Q: An arginine on one of the target's strands meets several binder residues at once. The target is a bacterial ribonuclease P protein component, and the binder is a nanobody.

Target: MIGIKVKGSFRFTKKQRITYPQDFRRVMKLGRRLSSQNFVLFLKRNDHLFHRLGVVIKKEIGPATFRNRMKRYLREFFRLHRHQIKGSYDIILMVKKGCSINRYQEAEEELKKLFVI

Starting nanobody: EVQLVESGGGTVQPGGSLRLSCEVSGTIRDIIDMGWDRQAPGKQRELVATIYSDGSTDYADSVKGRFAISRDKDKNTVYLEMNNLKPEDTAVYYCDVLYISPSGTRLVRSWGQGTQVTVSS

In silico complex, binder last:
């Protein structure tokens, strides 16, 4: 049987997520910040030997269905592209007020412009 | 807009030493990390060493204890001191930098054109 995926697949595990509020605060306060049309990126070096992703979507951004969809888009982008980012970083993606993204491809296009790696 | 110029490559005997340098010039808002990759003939490019803006460093297992990365804080220059060189270290060595563009809208990684290191017996 040769249905086995090679090269560890693009698995995105729980430990690759920033979960604790203090970690979010530290990255957002001490990390480097840059922004695109719909996202703010915070980036801080970590010691975990792998990248971690935090997603910040405030309630005012939109209804829960929209916010959950945006979470899925950002997590999917990270899952597919994190290996292109060298080093070991905590990465927070914050969705900006007025975000107009409706499809994964739109998120991917903007994030690829933000990450020229 | 950003240029990386490597120097210090060459040919040495096994057990020898070399020091690579890379000067980063151009308009940059912030440097996030700097480092070295290498590519041997017929092989994929691999990470060698990274130095972060906080001064911490990472090394590939194959070079740990033999190579040392450092940075000149007054210049945007990164160095790789390579000691106890082995034939398997033969490769083109590329300098790289991760930086924030002047507009603050892009996180960019750029590479130099590379410098050849040859360890011949």
């Amino acid at each position: 049987m040769i249905g086995i995926k090679v090269k560890g697949s693009f698995r995105f595990t729980k430990k690759q997520r920033i979960t604790y509020p203090q970690d979010f605060r530290r990255v957002m306060k001490l990390g480097r910040r840059l922004s695109s049309q719909n996202f703010v990126l915070f980036l801080k070096r970590n010691d975990h030997l792998f990248h971690r992703l935090g997603v910040v979507i405030k309630k005012e951004i939109g209804p829960a269905t929209f916010r959950n969809r945006m979470k899925r888009y950002l997590r999917e982008f990270f899952r597919l592209h994190r290996h292109q980012i060298k080093g070991s970083y905590d990465i927070i993606l914050m969705v900006k007020k007025g975000c107009s993204i409706n499809r994964y491809q739109e998120a991917e296009e903007e994030l690829k412009k933000l990450f020229v790696i | 807009e950003v240029q990386l110029v490597e120097s210090g490559g060459g040919t040495v005997q096994p057990g020898g030493s070399l020091r690579l340098s890379c000067e980063v010039s151009g308009t940059i808002r912030d440097i996030i990390d700097m480092g070295w990759d290498r590519q041997a003939p017929g092989k994929q490019r691999e990470l060698v060493a990274t130095i972060y803006s906080d001064g911490s460093t990472d090394y590939a297992d194959s070079v740990k204890g033999r190579f040392a990365i450092s940075r000149d804080k007054d210049k945007n220059t990164v160095y790789l001191e390579m000691n106890n060189l082995k034939p398997e270290d033969t490769a083109v060595y590329y300098c790289d930098v991760l930086y924030i563009s002047p507009s603050g809208t892009r996180l960019v990684r750029s590479w130099g054109q590379g410098t050849q290191v040859t360890v011949s017996s």

How should I read what follows?

A: All structures and binding changes are computed, with nothing measured at the bench. Numbering is sequential along each chain, not by an antibody scheme. That arginine is the target's Arg32, touched by the binder's Asp30, Ile31, Ile32 and Ser53. Mutations always name binder residues, and each step is compared with the working design, the best so far.

Q: What does I32R+D33S+L107I do?

A: In CDR1, Ile32 rests against target Arg32, Leu43 and Tyr89, and Asp33 hydrogen-bonds to Tyr89. In CDR3, Leu107 contacts target Leu41, Leu43 and Phe115, with backbone bonds to Leu114 and Val116. The combination is predicted to be damaging, and no reliable pose emerges. Placing arginine beside the target's arginine may contribute.

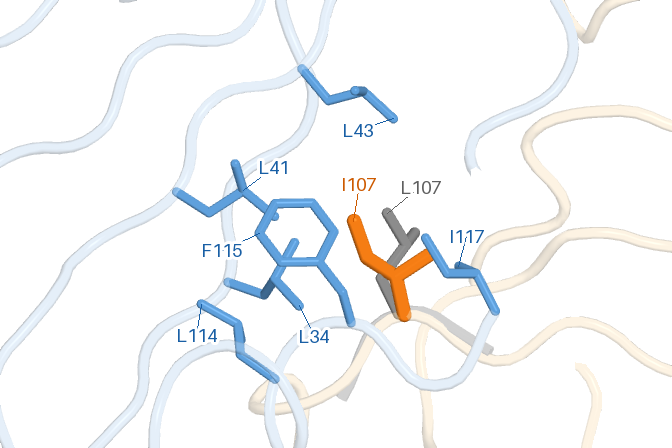
L107I near target Leu41, Leu43 and Phe115, with the old side chain gray, the new one orange and target residues blue. The close-ups each come from a single predicted structure, whose polar contacts are dashed; some don't hold up in repeat predictions, and the text doesn't count them.

Q: And I31W?

A: Ile31 in CDR1 makes a backbone hydrogen bond to target Arg32. Tryptophan is predicted to be advantageous and is kept. The bond persists, and binder Ile100 now reaches Arg32, so the benefit may be indirect.

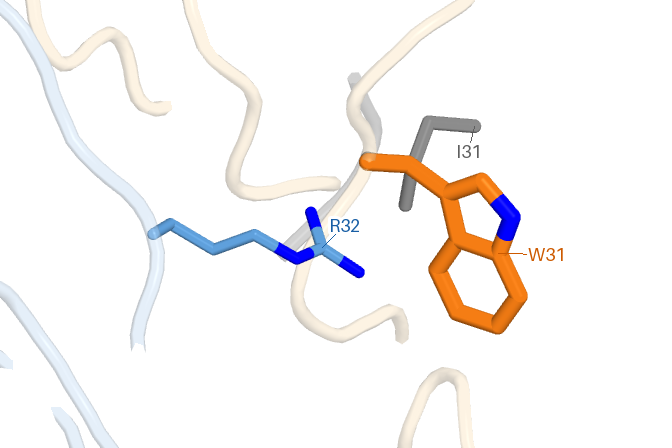
I31W beside target Arg32.

Q: How about I32L+Y52F+P102S?

A: Ile32 touches target Arg32, Leu43 and Tyr89; Tyr52 in CDR2 lies against target Arg45; Pro102 in CDR3 has no stable partner. This step is predicted to be damaging. Phe52 adds target Gly87, but Leu32 leaves Arg32, and binder Asp58 loses its salt bridge to Arg45. Those losses may outweigh the gain.

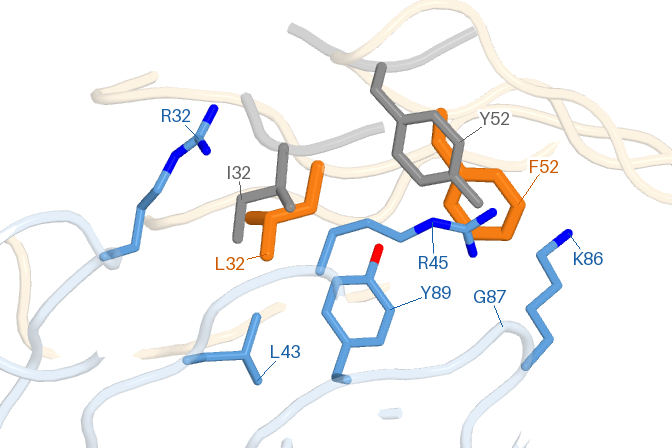
I32L and Y52F among target Arg32, Leu43, Arg45, Gly87 and Tyr89.

Q: What about S56A?

A: Ser56 in CDR2 hydrogen-bonds to target Arg45. Alanine is predicted to be severely damaging, leaving no dependable pose. The hydroxyl seems to matter in this design.

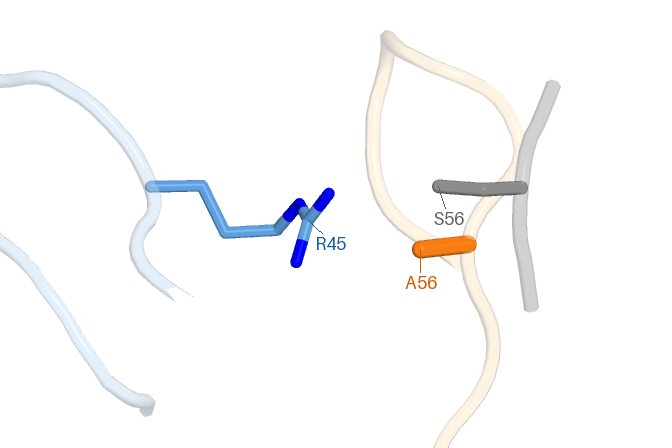
S56A beside target Arg45.

Q: What happens with I32L+Y52F+V108S?

A: Ile32 and Tyr52 start as before, and Val108 in CDR3 rests on target Val116. The set is predicted to be strongly advantageous and becomes the working design. Leu32 contacts target Arg32 and Tyr89, Phe52 contacts Arg45, Lys86 and Gly87, and Ser108 only grazes Val116. Binder Leu98 now meets Val116, while Thr105 and Arg106 bond to target Ser35's backbone. Binder Asp33, Asp37 and Asp58 lose polar contacts. CDR3 seems to settle differently. The earlier I32L+Y52F step had P102S in place of V108S, which suggests Ser108 helps in this combination.

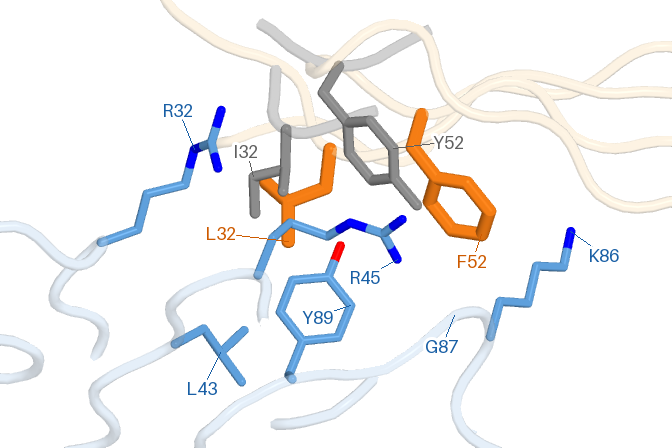
I32L and Y52F with target Arg32, Arg45, Lys86, Gly87 and Tyr89.

Q: And T50Q?

A: Thr50 in CDR2 just brushes target Lys86. Glutamine is predicted to be very damaging. It lies against Lys86, and the Asp33 and Asp37 contacts return, but binder Phe52 leaves Lys86, Leu98 leaves Val116, and Asp54 loses a salt bridge to target Arg45. The longer side chain probably displaces its neighbours.

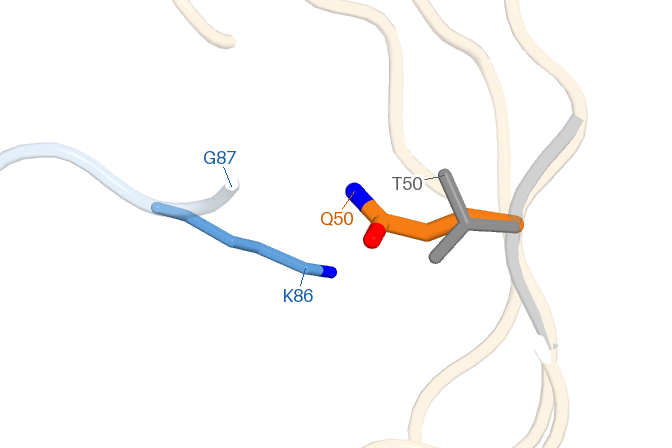
T50Q near target Lys86 and Gly87.

Q: What does F52Y+S56G+D58N do?

A: In CDR2, Phe52 contacts target Arg45, Lys86 and Gly87, Ser56 bonds to Arg45, and Asp58 has no lasting partner. Together the mutations are predicted to be highly damaging. Tyr52 bonds to target Ser88's backbone, while Gly56 and Asn58 scarcely reach the target. CDR3 loses its bonds to Ser35 and its Leu98 contact with Val116, perhaps the greater cost.

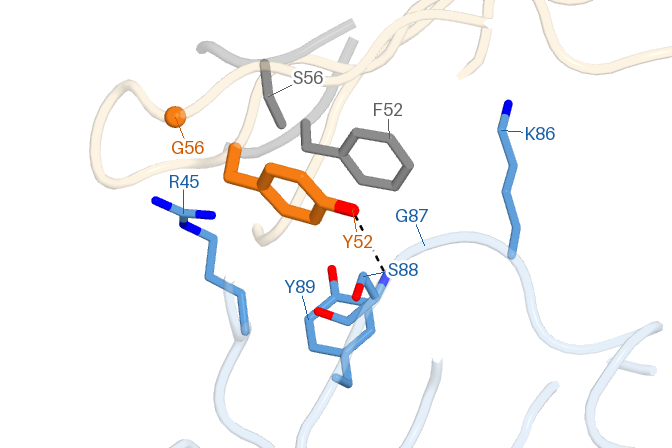
F52Y and S56G near target Arg45, Lys86, Gly87, Ser88 and Tyr89.

Q: How about D30Q+G104E+R109D?

A: Asp30 in CDR1 forms a salt bridge with target Arg32. In CDR3, Gly104 skims target Arg33, and Arg109 sits near the like-charged target Lys86. This is predicted to be severely damaging, with no trustworthy pose. Removing the salt bridge could contribute, but the three effects cannot be separated.

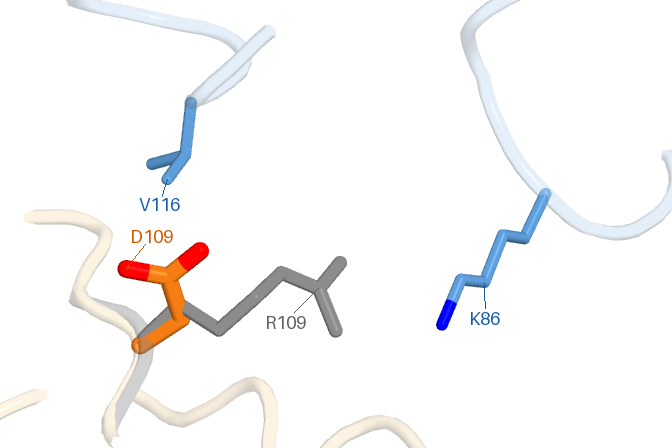
R109D near target Lys86 and Val116.

Q: And L107I alone?

A: Leu107 now rests on target Leu34. Isoleucine is predicted to be very damaging, and the pose becomes uncertain. Both residues are hydrophobic, so branching next to the backbone probably fits poorly here.

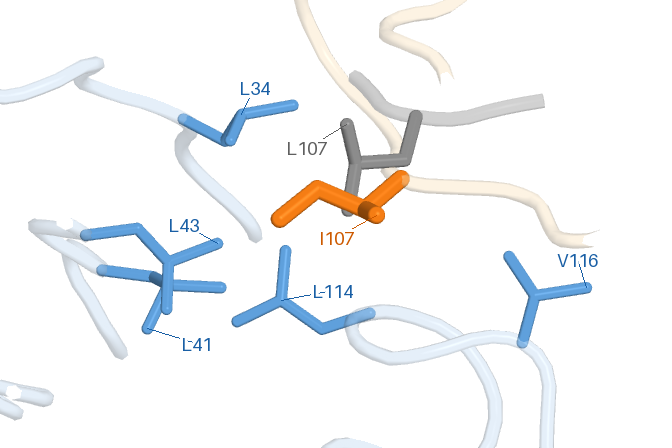
L107I among target Leu34, Leu41, Leu43, Leu114 and Val116.

Q: What about F52E+L98F?

A: Phe52 lies against target Arg45, Lys86 and Gly87, and Leu98 in CDR3 against Val116. The pair is predicted to be highly damaging and yields no reliable pose. Glutamate suits the nearby charges in principle, but losing the ring or crowding Val116 may matter more.

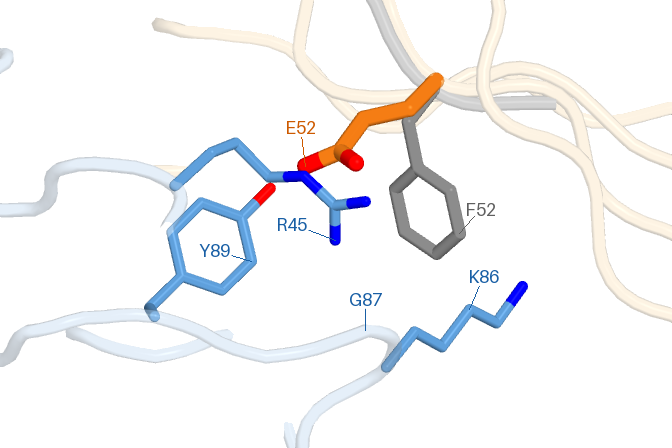
F52E near target Arg45, Lys86, Gly87 and Tyr89.

Q: What happens with D54P+R106L+R109K?

A: Asp54 in CDR2 pairs with target Arg45, Arg106 bonds to target Ser35's backbone, and Arg109 is near Lys86. The predicted effect is severely damaging, without a credible pose. Proline cannot keep the salt bridge, one of several possible causes.

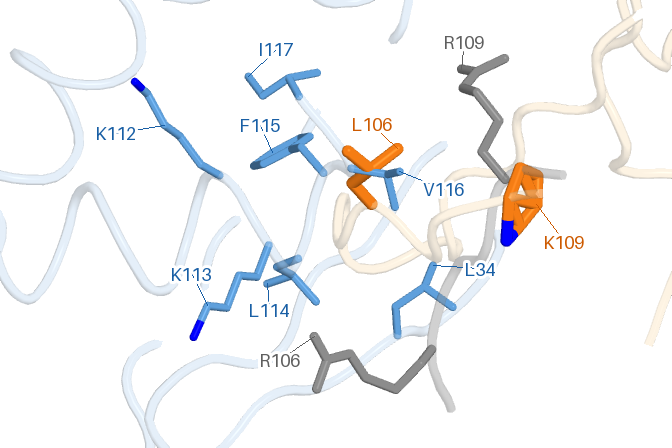
R106L and R109K near target Leu34, Lys113, Leu114 and Val116.

Q: And L32M+D54E+S108G?

A: Leu32 touches target Arg32 and Tyr89, Asp54 pairs with Arg45, and Ser108 grazes Val116. These mutations are predicted to be very damaging, leaving the pose unresolved. All are chemically mild, so side-chain length or loop flexibility may be responsible.

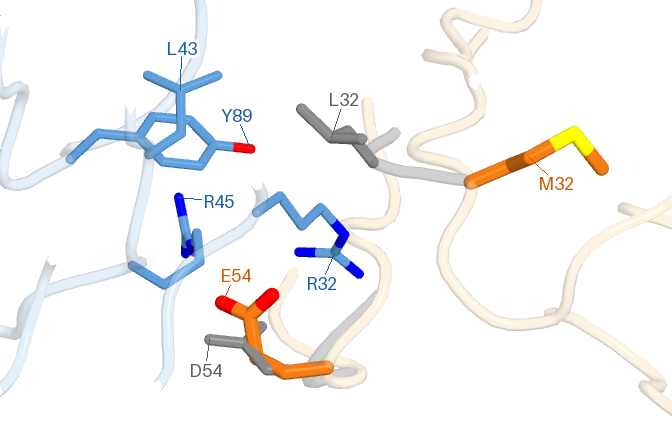
L32M and D54E near target Arg32, Leu43, Arg45 and Tyr89.

Q: How about L107F?

A: Leu107 contacts target Leu34. Phenylalanine is predicted to be highly damaging. It reaches target Leu41 and Leu43 as well, but binder Arg106 loses its bond to Ser35. As with isoleucine, shape seems to count for more than hydrophobicity.

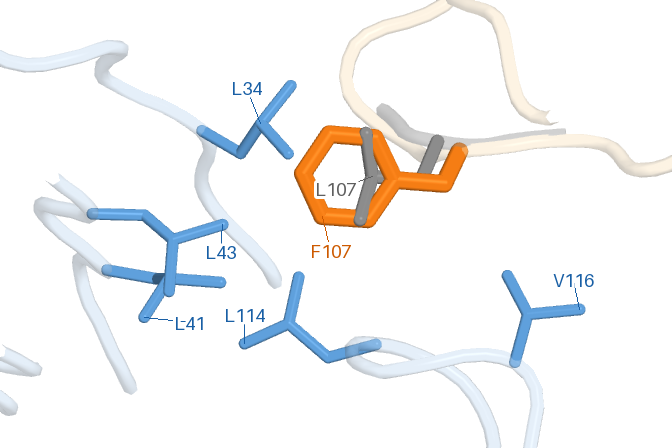
L107F among target Leu34, Leu41 and Leu43.

Q: What does S56A+P102S do?

A: Ser56 bonds to target Arg45, and Pro102 has no stable partner. The pair is predicted to be advantageous and is carried forward. Ala56 only brushes Arg45 and Ser102 finds no partner, so contacts do not explain the gain. Both mutations appeared in damaging steps earlier, so their effects likely depend on the surrounding sequence.

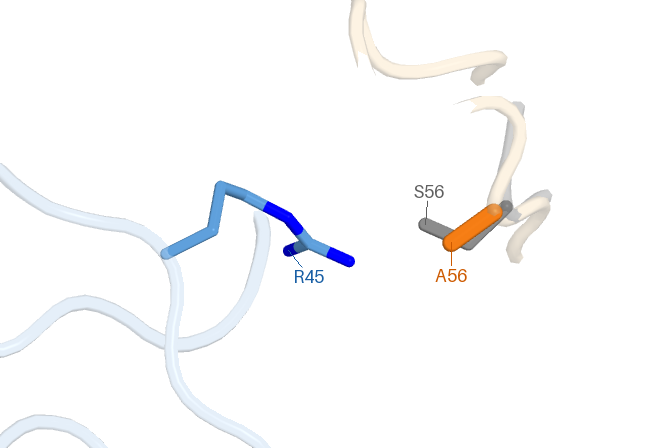
S56A next to target Arg45.

Q: And F52M?

A: Phe52 still contacts target Arg45, Lys86 and Gly87. Methionine is predicted to be severely damaging, with no dependable pose. A flexible chain probably cannot replace a flat ring against those long basic side chains.

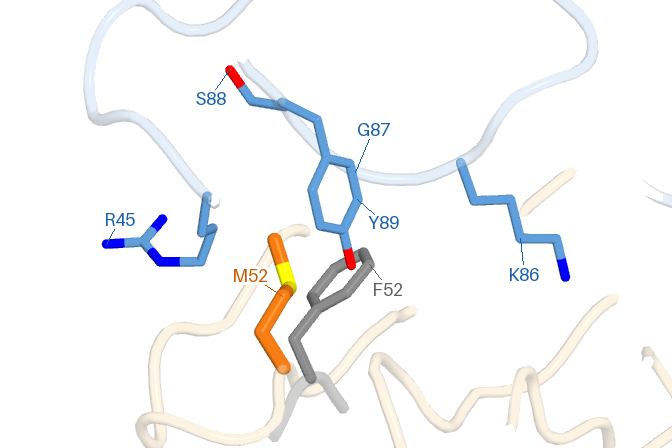
F52M near target Arg45, Lys86 and Gly87.

Q: What about D30E+R109M?

A: Asp30 lies against target Arg32 in a salt bridge, and Arg109 remains near Lys86. The step is predicted to be very damaging, and the pose is again unreliable. Glutamate keeps the charge and methionine removes a possible repulsion, so charge alone does not explain it.

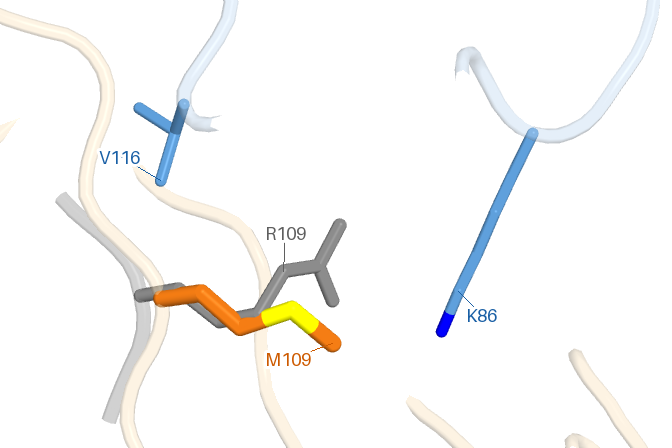
R109M near target Lys86 and Val116.

Q: Which design is best overall?

A: The one carrying I31W+I32L+Y52F+S56A+P102S+V108S. It is predicted to bind far better than the start, with a confidently modelled interface.

Final nanobody: EVQLVESGGGTVQPGGSLRLSCEVSGTIRDWLDMGWDRQAPGKQRELVATIFSDGATDYADSVKGRFAISRDKDKNTVYLEMNNLKPEDTAVYYCDVLYISSSGTRLSRSWGQGTQVTVSS

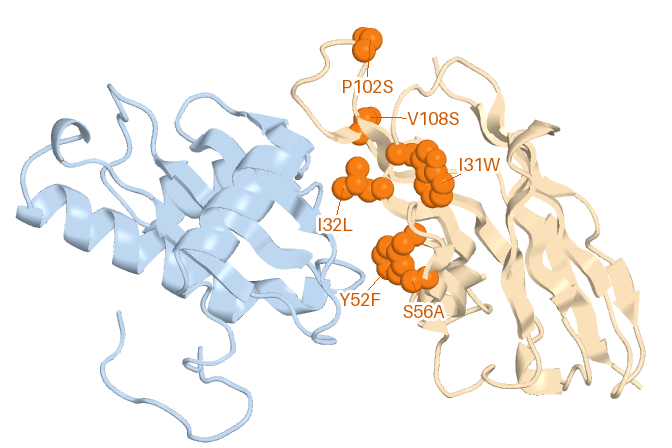
The final complex, with the target pale blue, the binder pale orange and side chains that differ from the start as orange spheres.

Q: What does this target want from a binder?

A: The predictions favor short acidic side chains facing its basic ones: binder Asp30 at target Arg32, Asp54 at Arg45 and Asp96 at Lys86. Around Arg32 they also favor binder Trp31, the hydrophobic Leu32 and Ile100, and a hydrogen bond from Ser53. Binder position 52 suits an aromatic ring, with phenylalanine spanning target Arg45, Lys86 and Gly87. In CDR3, they favor Leu98 on target Val116, Leu107 on Leu34, a small serine at 108, and bonds from Thr105 and Arg106 to Ser35's backbone.

They disfavor glutamine at binder position 50, methionine at 52, and isoleucine or phenylalanine at 107. Every step replacing Asp30, Asp54 or Arg109 is also predicted to be damaging, though none changes that residue alone. A new contact is best avoided when it costs CDR3 its hold on target Ser35 or Val116.